Scientist: The starting design is a 74-residue minibinder against a MarR family winged helix-turn-helix transcriptional regulator from Nocardia.

Target: MNETDRRALEIVLLEEEKSTTPGMLAERLGLTSAGVTIMLNRLEKQGYIVRSLHPTDRRRVIVMATEVADHRVRETVVPMIVETYKTLLSWYDSAELETIADFLTRVGELQRAHWQRLRDRAPYSKPEIPKMS

Starting design: SNVEAAKLVIAAVVAGVLGGEFSIDMIVKEVSRFLSEEYGDEKATDKKTIKKAKDILKSLVESAEEEERRRRRR

Structure prediction before any mutation:
Amino acid sequence: MNETDRRALEIVLLEEEKSTTPGMLAERLGLTSAGVTIMLNRLEKQGYIVRSLHPTDRRRVIVMATEVADHRVRETVVPMIVETYKTLLSWYDSAELETIADFLTRVGELQRAHWQRLRDRAPYSKPEIPKMS
Amino acid sequence: SNVEAAKLVIAAVVAGVLGGEFSIDMIVKEVSRFLSEEYGDEKATDKKTIKKAKDILKSLVESAEEEERRRRRR
Repeated sequence: MNETDRRALEIVLLEEEKSTTPGMLAERLGLTSAGVTIMLNRLEKQGYIVRSLHPTDRRRVIVMATEVADHRVRETVVPMIVETYKTLLSWYDSAELETIADFLTRVGELQRAHWQRLRDRAPYSKPEIPKMS
Repeated sequence: SNVEAAKLVIAAVVAGVLGGEFSIDMIVKEVSRFLSEEYGDEKATDKKTIKKAKDILKSLVESAEEEERRRRRR
């Protein structure tokens, strides 16, 4: 399964049930209508998707992932999660995990603020650096 | 609740660094499912906890270019 096929399958598996259309996939993946059709035909042959009519608008086609697709993703991802979880998270108690979560949240906020300043290029913006020590 | 979000974020960060092929959303979904099913951590499947974990992860790894592309898709 190539990268585009994997990305398509992720979109289908992650979207709300019965909400994914060929048009949405084309837009999200940057594919032509013909490219999406070829991809969906391949995924359907492999047993990863089915196409059916939208439950409330029978003129629309929806794309749904099969149980085969769900199991394929789990078999790939779960072993990495199990090893990470058993090893890494067993080293910390609840208070330490809360501190780590707070740290990661703050790093994310700083990164978003930094990128926003670069995009906005405000001439009067200052770095957030302690002014008194 | 913060503990559950921390568990999801930490596991997803390390899994994403080690694996690299799946999106943040897919990794968080599978970590949450694993914690609930294998360790009985039912709070890991709470929608607020999952959203918090995804927001943290996306803030850590998204570039300005990816954020701008996401904004344009509104």

How does it sit?

Colleague: All the structures and outcomes here are computed, and none is a laboratory measurement. The binder's first helix lies against target T84, L89, L97, I100 and L104. Binder F22, M26, V31 and F34 cover a largely hydrophobic surface including target L13, L14, V73, V77, I81 and Y85. Beside it, binder E30 and E37 form salt bridges with target R74, and binder R33 with target D70. From the third helix, I56 and L60 meet target L104.

Scientist: What does F22M+E30V+L60F do?

Colleague: Predicted affinity decreases sharply. Originally, binder F22 nestles against target V73, T76 and V77, binder E30 pairs with target R74, and binder L60 touches target L104 and V107. The candidate cannot be placed reliably, so its new contacts are unknown and no single mutation takes the blame.

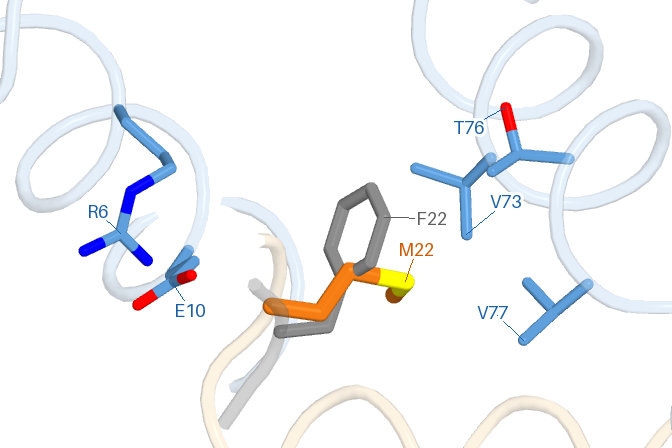
Binder F22M near target V73, T76 and V77, with the old side chain gray, the new one orange and target residues blue. These views use one predicted model apiece and draw its polar contacts as dashes; only those that persist from model to model count as bonds in the text.

Scientist: And E30D+E37D+A64G, on the starting design again?

Colleague: There is a large decrease in predicted affinity, with no dependable pose. Both glutamates had reached target R74, and binder A64 had rested on target W115. Aspartate keeps the charge but has less reach, and glycine tends to loosen helices; either might contribute.

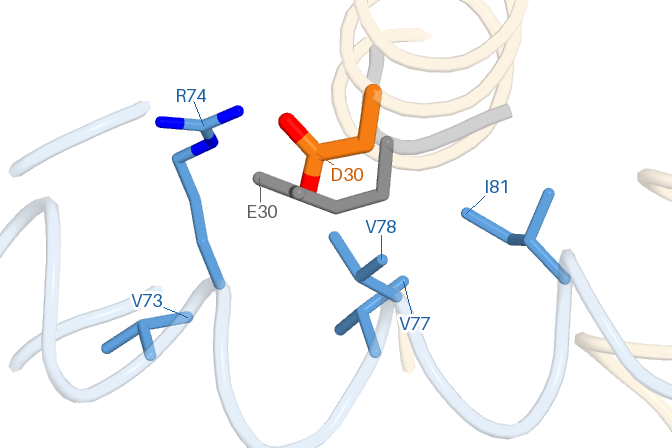
Binder E30D beside target V73, R74 and V77.

Scientist: How about S23Q+E62Q+R71Y?

Colleague: Predicted affinity falls steeply, and the placement is uncertain. In the starting design, the binder's loop residue S23 hydrogen-bonds to target E10, an arrangement the longer glutamine may not reproduce. Binder E62 only grazes the target, and any relief from removing binder R71 beside the positive target R119 is evidently insufficient.

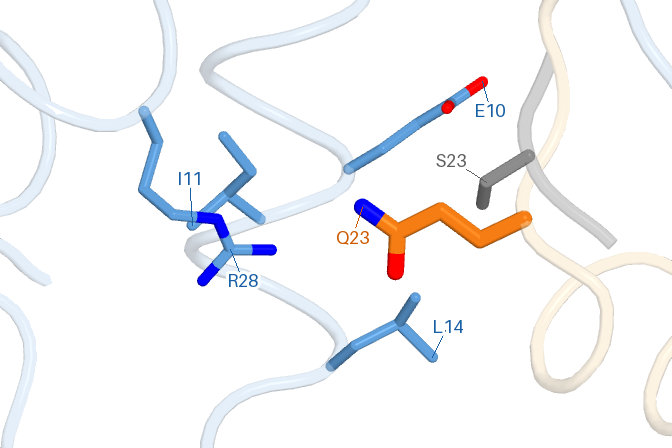
Binder S23Q with target E10, I11, L14 and R28.

Scientist: What happens with E21Y+I27M+E30I?

Colleague: It greatly decreases predicted affinity. Binder E21 had contacted target R6, while binder I27 had no lasting partner. Isoleucine at binder position 30 cannot keep the salt bridge to target R74, but without a trustworthy pose the cause stays open.

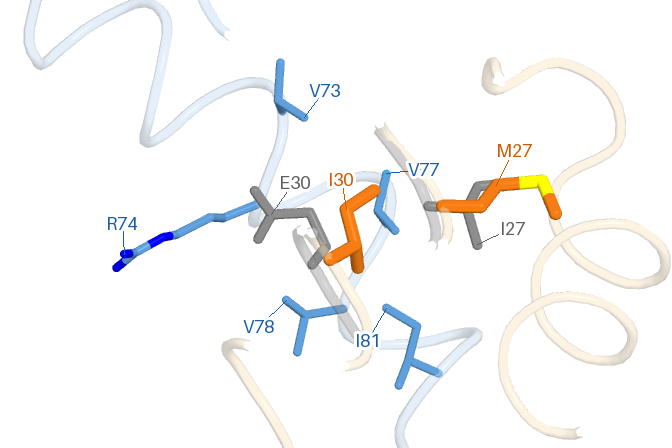
Binder E30I and I27M laid onto the earlier pose, near target R74, V77 and I81.

Scientist: What about E21D+L60M+V61F?

Colleague: Predicted affinity increases, making this the best design so far. In the first helix, D21 forms a salt bridge with target R6, replacing packing and a backbone hydrogen bond. Binder M60 keeps target L104 and trades V107 and Q111 for G108, while binder F61 stays off the interface. Elsewhere, binder V3 gains a backbone hydrogen bond to target E98, though some packing is lost. The new charge pair may help, but its effect isn't isolated. All three mutations carry forward.

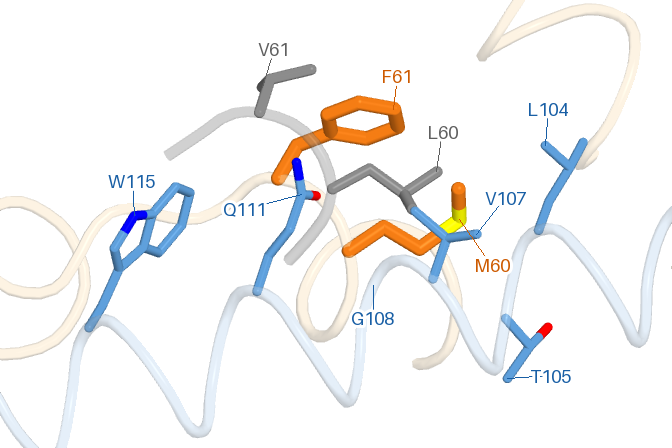
Binder L60M and V61F with target L104, V107, G108 and Q111.

Scientist: On that design, how does L18Q+E30D+E67K fare?

Colleague: Predicted affinity drops heavily, and no clear pose emerges. Binder L18 had leaned on target M80, a greasy partner probably less suited to glutamine. The other mutations shorten the acid facing target R74 and reverse the charge facing target R112.

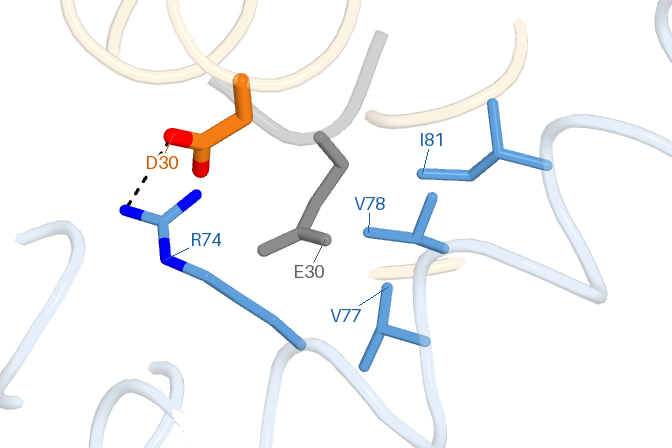
Binder E30D near target R74, V77, V78 and I81.

Scientist: And E38D+S59D+E62V?

Colleague: This candidate decreases predicted affinity. Binder D59 gains a salt bridge to target R112, which serine only brushed, but the shorter binder D38 loses target K86, and binder E30 loses its bridge to target R74. Binder position 62 remains marginal. A new salt bridge doesn't guarantee a net gain.

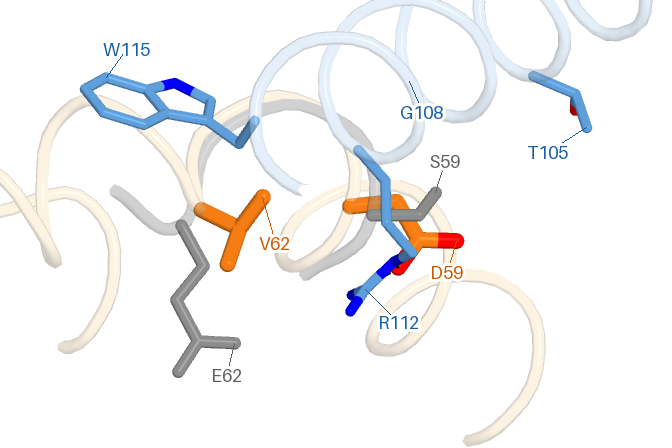
Binder S59D and E62V with target G108, R112 and W115.

Scientist: What comes of A11S+V31A+E37R?

Colleague: Much lower predicted affinity, with the placement unresolved. Binder A11 had touched target T84 and Y85, and binder V31 target I81 and Y85. Making one polar and the other smaller may weaken that packing, while binder R37 could repel target R74, the glutamate's former partner.

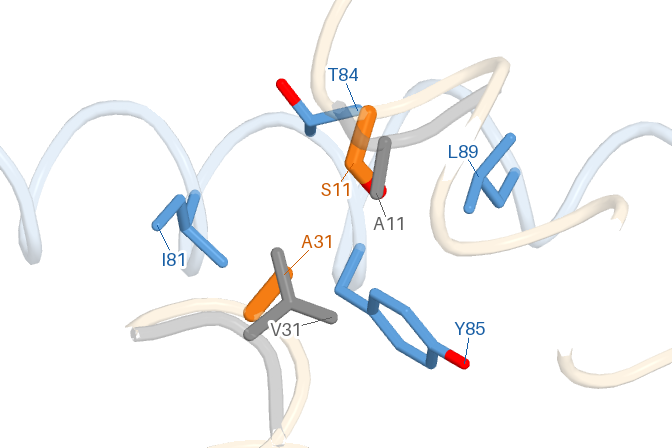
Binder A11S and V31A near target I81, T84 and Y85.

Scientist: How does V31L+F34Y+R71Y compare?

Colleague: Predicted affinity is about the same, so the mutations aren't kept. In the second helix, L31 and Y34 retain their predecessors' contacts around target I81 and Y85, suggesting room for slightly larger side chains. Binder Y71 removes a like-charge encounter with target R119 but finds no partner.

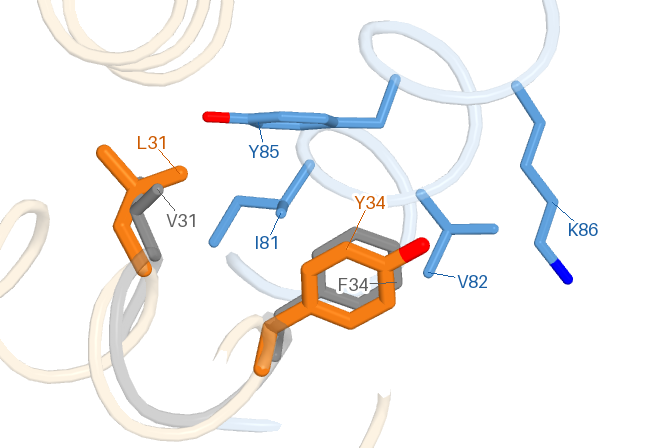
Binder F34Y and V31L with target I81, V82 and Y85.

Scientist: And L18V+L35I+E67R?

Colleague: Predicted affinity hardly moves, and the best design so far stands. Binder V18 and I35 still meet target M80 and Y85, respectively, as the leucines did. Binder R67 gives up the salt bridge to target R112, which therefore seems dispensable here.

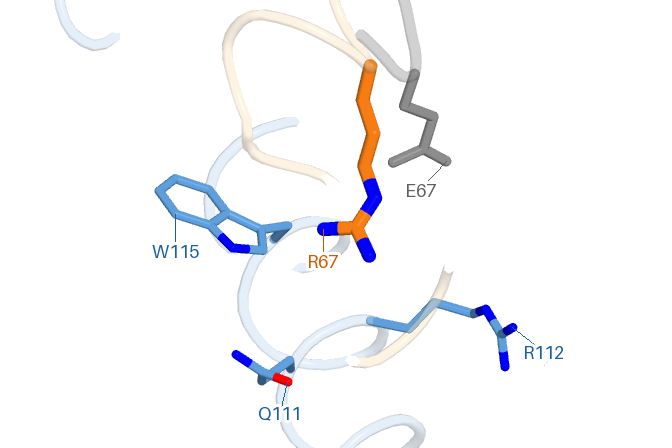
Binder E67R near target Q111, R112 and W115, with the old binder laid onto the new pose.

Scientist: What does R33N+E37D+E67Q do?

Colleague: It lowers predicted affinity. The old side chains formed salt bridges with target D70, R74 and R112, respectively, and none of the replacements holds a contact. Since the previous candidate tolerates losing the R112 bridge, the shortened side chains at binder positions 33 and 37 are likelier causes.

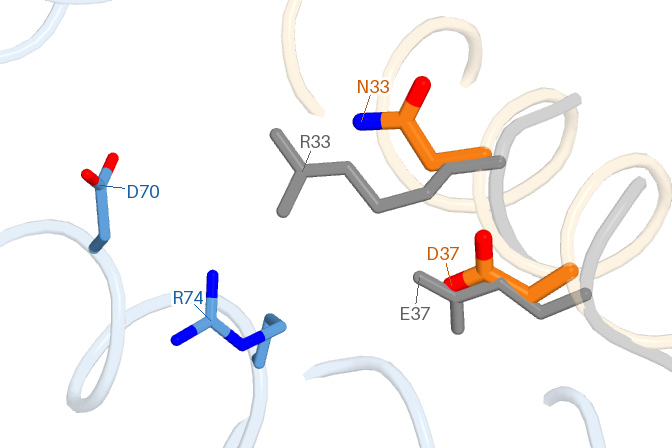
Binder R33N and E37D with target D70 and R74.

Scientist: How about A15V+V31T+E38L?

Colleague: Predicted affinity is essentially unchanged, and nothing carries forward. Binder V15 settles against target M80 and I81, which alanine scarcely reached, and binder T31 keeps valine's contacts. However, binder L38 loses the bridge to target K86, and binder M60 leaves target L104 and G108. Gains and losses may cancel.

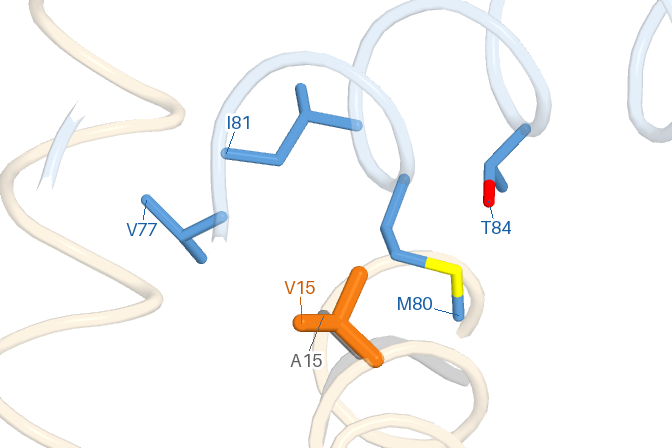
Binder A15V near target V77, M80, I81 and T84.

Scientist: What happens with E30Q+F34L+E67W?

Colleague: Predicted affinity decreases. Binder Q30 lies against target V73 and V77 without the bridge to R74, and binder W67 loses target R112. Binder L34 keeps target I81 and picks up V78, but no longer covers V82 or Y85. An aromatic ring may span that patch better, consistent with tyrosine being tolerated.

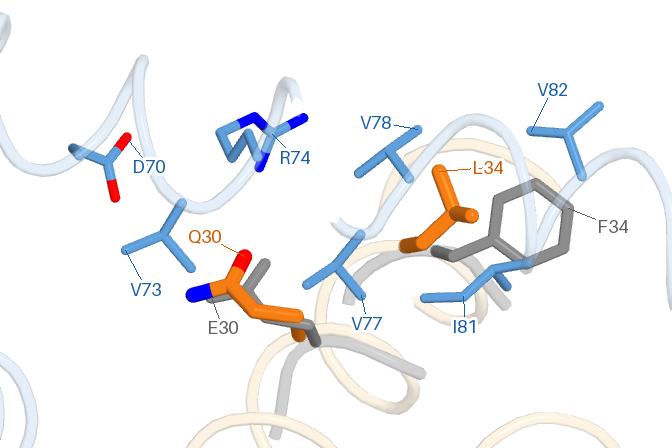
Binder E30Q and F34L with target V73, R74, V77, I81 and V82.

Scientist: And D21R+E62D+S63W?

Colleague: The decrease in predicted affinity is large, and the pose is too uncertain to read. Binder D21 had paired with target R6, so arginine could turn attraction into repulsion. The binder's loop residues E62 and S63 had little or no contact, though mutating them could alter the loop's shape.

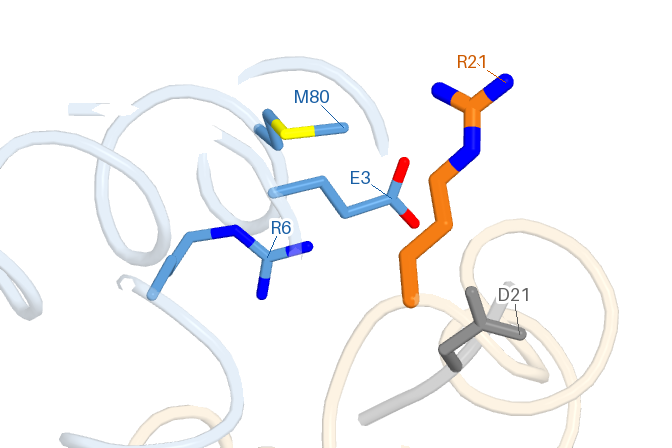
Binder D21R near target E3, R6 and M80.

Scientist: What about A15L+F61Q+E67I?

Colleague: Predicted affinity is far lower. Binder L15 gains packing against target M80 and I81, binder I67 exchanges the target R112 bridge for contact with W115, and binder position 61 still has no partner. Some first-helix contacts with target T84, Y85 and E98 disappear. Leucine may crowd a site that accepts valine, but the contacts don't fully explain so large a drop.

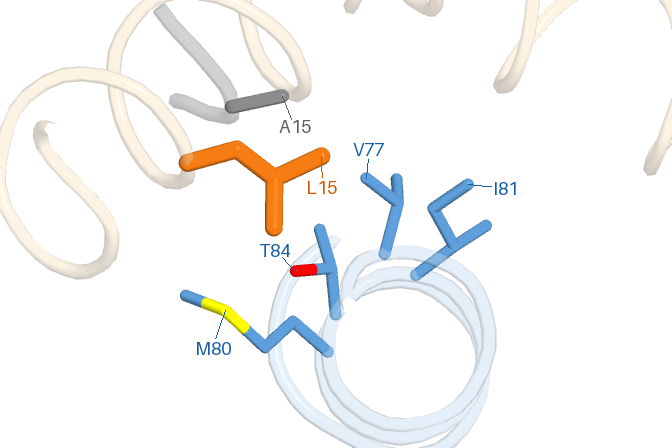
Binder A15L with target V77, M80, I81 and T84.

Scientist: How does E30Q+S59N+M60L fare?

Colleague: It increases predicted affinity and becomes the best design so far. Binder Q30 gives up the bridge to target R74, but avoids the like charge of D70 and touches V73 as well as V77. Binder N59 rests on target G108 and hydrogen-bonds to R112, both of which serine only skimmed. The restored binder L60 regains target V107 and a backbone hydrogen bond to Q111. E30Q also appears in a losing candidate, so the credit belongs to the combination.

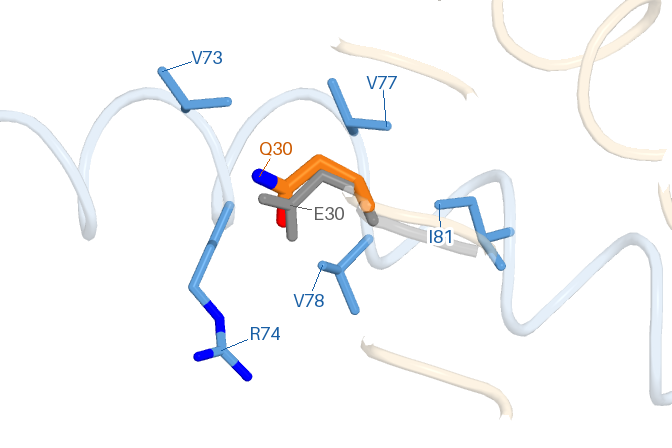
Binder E30Q beside target V73, R74 and V77.

Scientist: From there, what does E38K+K51E+E68Y do?

Colleague: Predicted affinity goes down. Binder positions 38 and 51 have no persistent contact before or after. Binder Y68 newly meets target R119 and binder A64 meets target W115, while binder K58 loses a backbone hydrogen bond to target R112. These contacts offer no clear explanation.

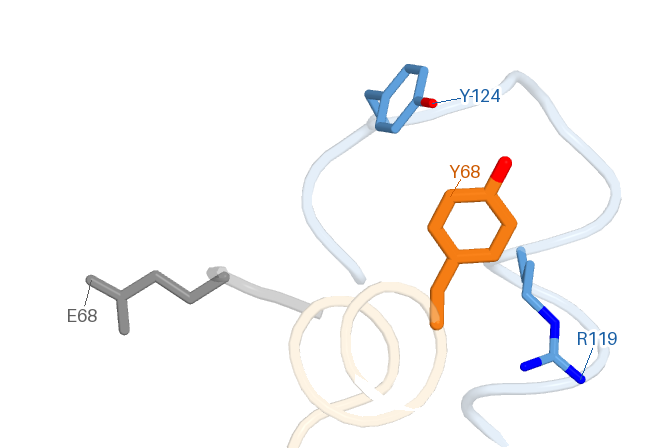
Binder E68Y near target R119 and Y124, with the old binder laid onto the new pose.

Scientist: And K7V+L18F+I56V?

Colleague: Predicted affinity increases greatly, and the mutations are kept. Binder F18 spans target T76, V77 and M80, where leucine reached only M80. Binder V56 adds target L104 to T105, while binder V7 drops lysine's contacts with target Y85, L89 and L97. The pose also shifts, bringing binder N2 and A5 to target E98, and binder L8 to target A101. Broader hydrophobic coverage and a reseated first helix are plausible reasons, but their shares can't be separated.

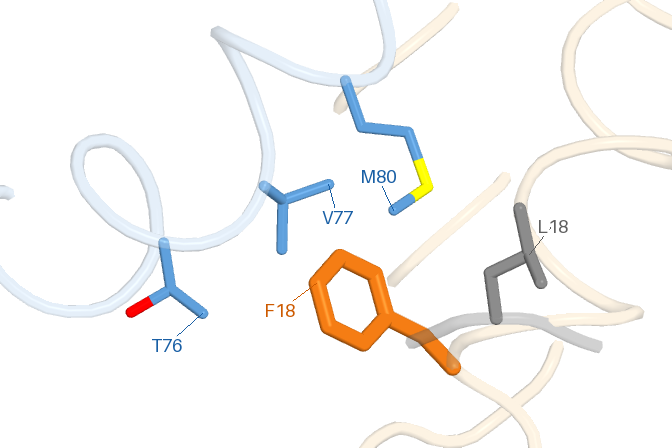
Binder L18F with target T76, V77 and M80, the old binder laid onto the new pose.

Scientist: Which design is best overall?

Colleague: That one, with predicted affinity far above the start. It carries K7V+L18F+E21D+E30Q+I56V+S59N+V61F.

Final design: SNVEAAVLVIAAVVAGVFGGDFSIDMIVKQVSRFLSEEYGDEKATDKKTIKKAKDVLKNLFESAEEEERRRRRR

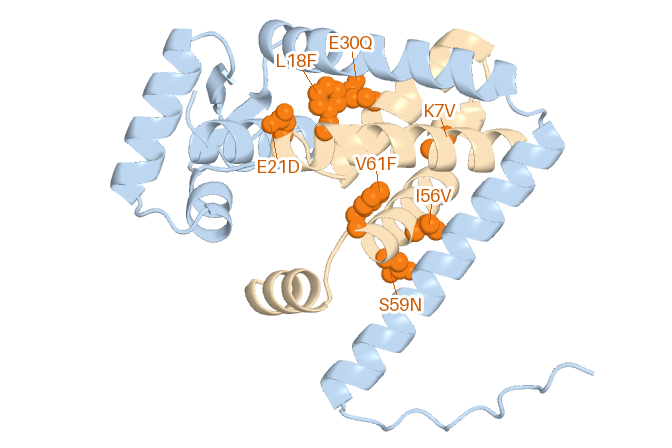
The final complex, with the target pale blue, the binder pale orange and side chains that differ from the start as orange spheres.

Scientist: So what does this target want from a binder?

Colleague: The predictions favor broad hydrophobic coverage of the target from V73 to Y85. That means aromatic rings at binder positions 18, 22 and 34, supported by nonpolar I10, V14, M26, V31 and L35. Aliphatic binder residues L8, V9, V56 and L60 cover the patch from target I100 to G108.

Around these, the predictions favor polar partners: binder S23 for target E10, binder R33 for target D70, and neutral amides at binder positions 30 and 59. Acidic E67 and E68 on the binder pair with target R112 and R119, though the first bridge looks optional.

Because the mutations come in groups, the warnings are tentative. The predictions disfavor candidates that make binder position 18 polar, remove the ring at 22 or 34, shrink 31 to alanine, shorten 30 or 37 to aspartate, or put arginine opposite target R6 or R74.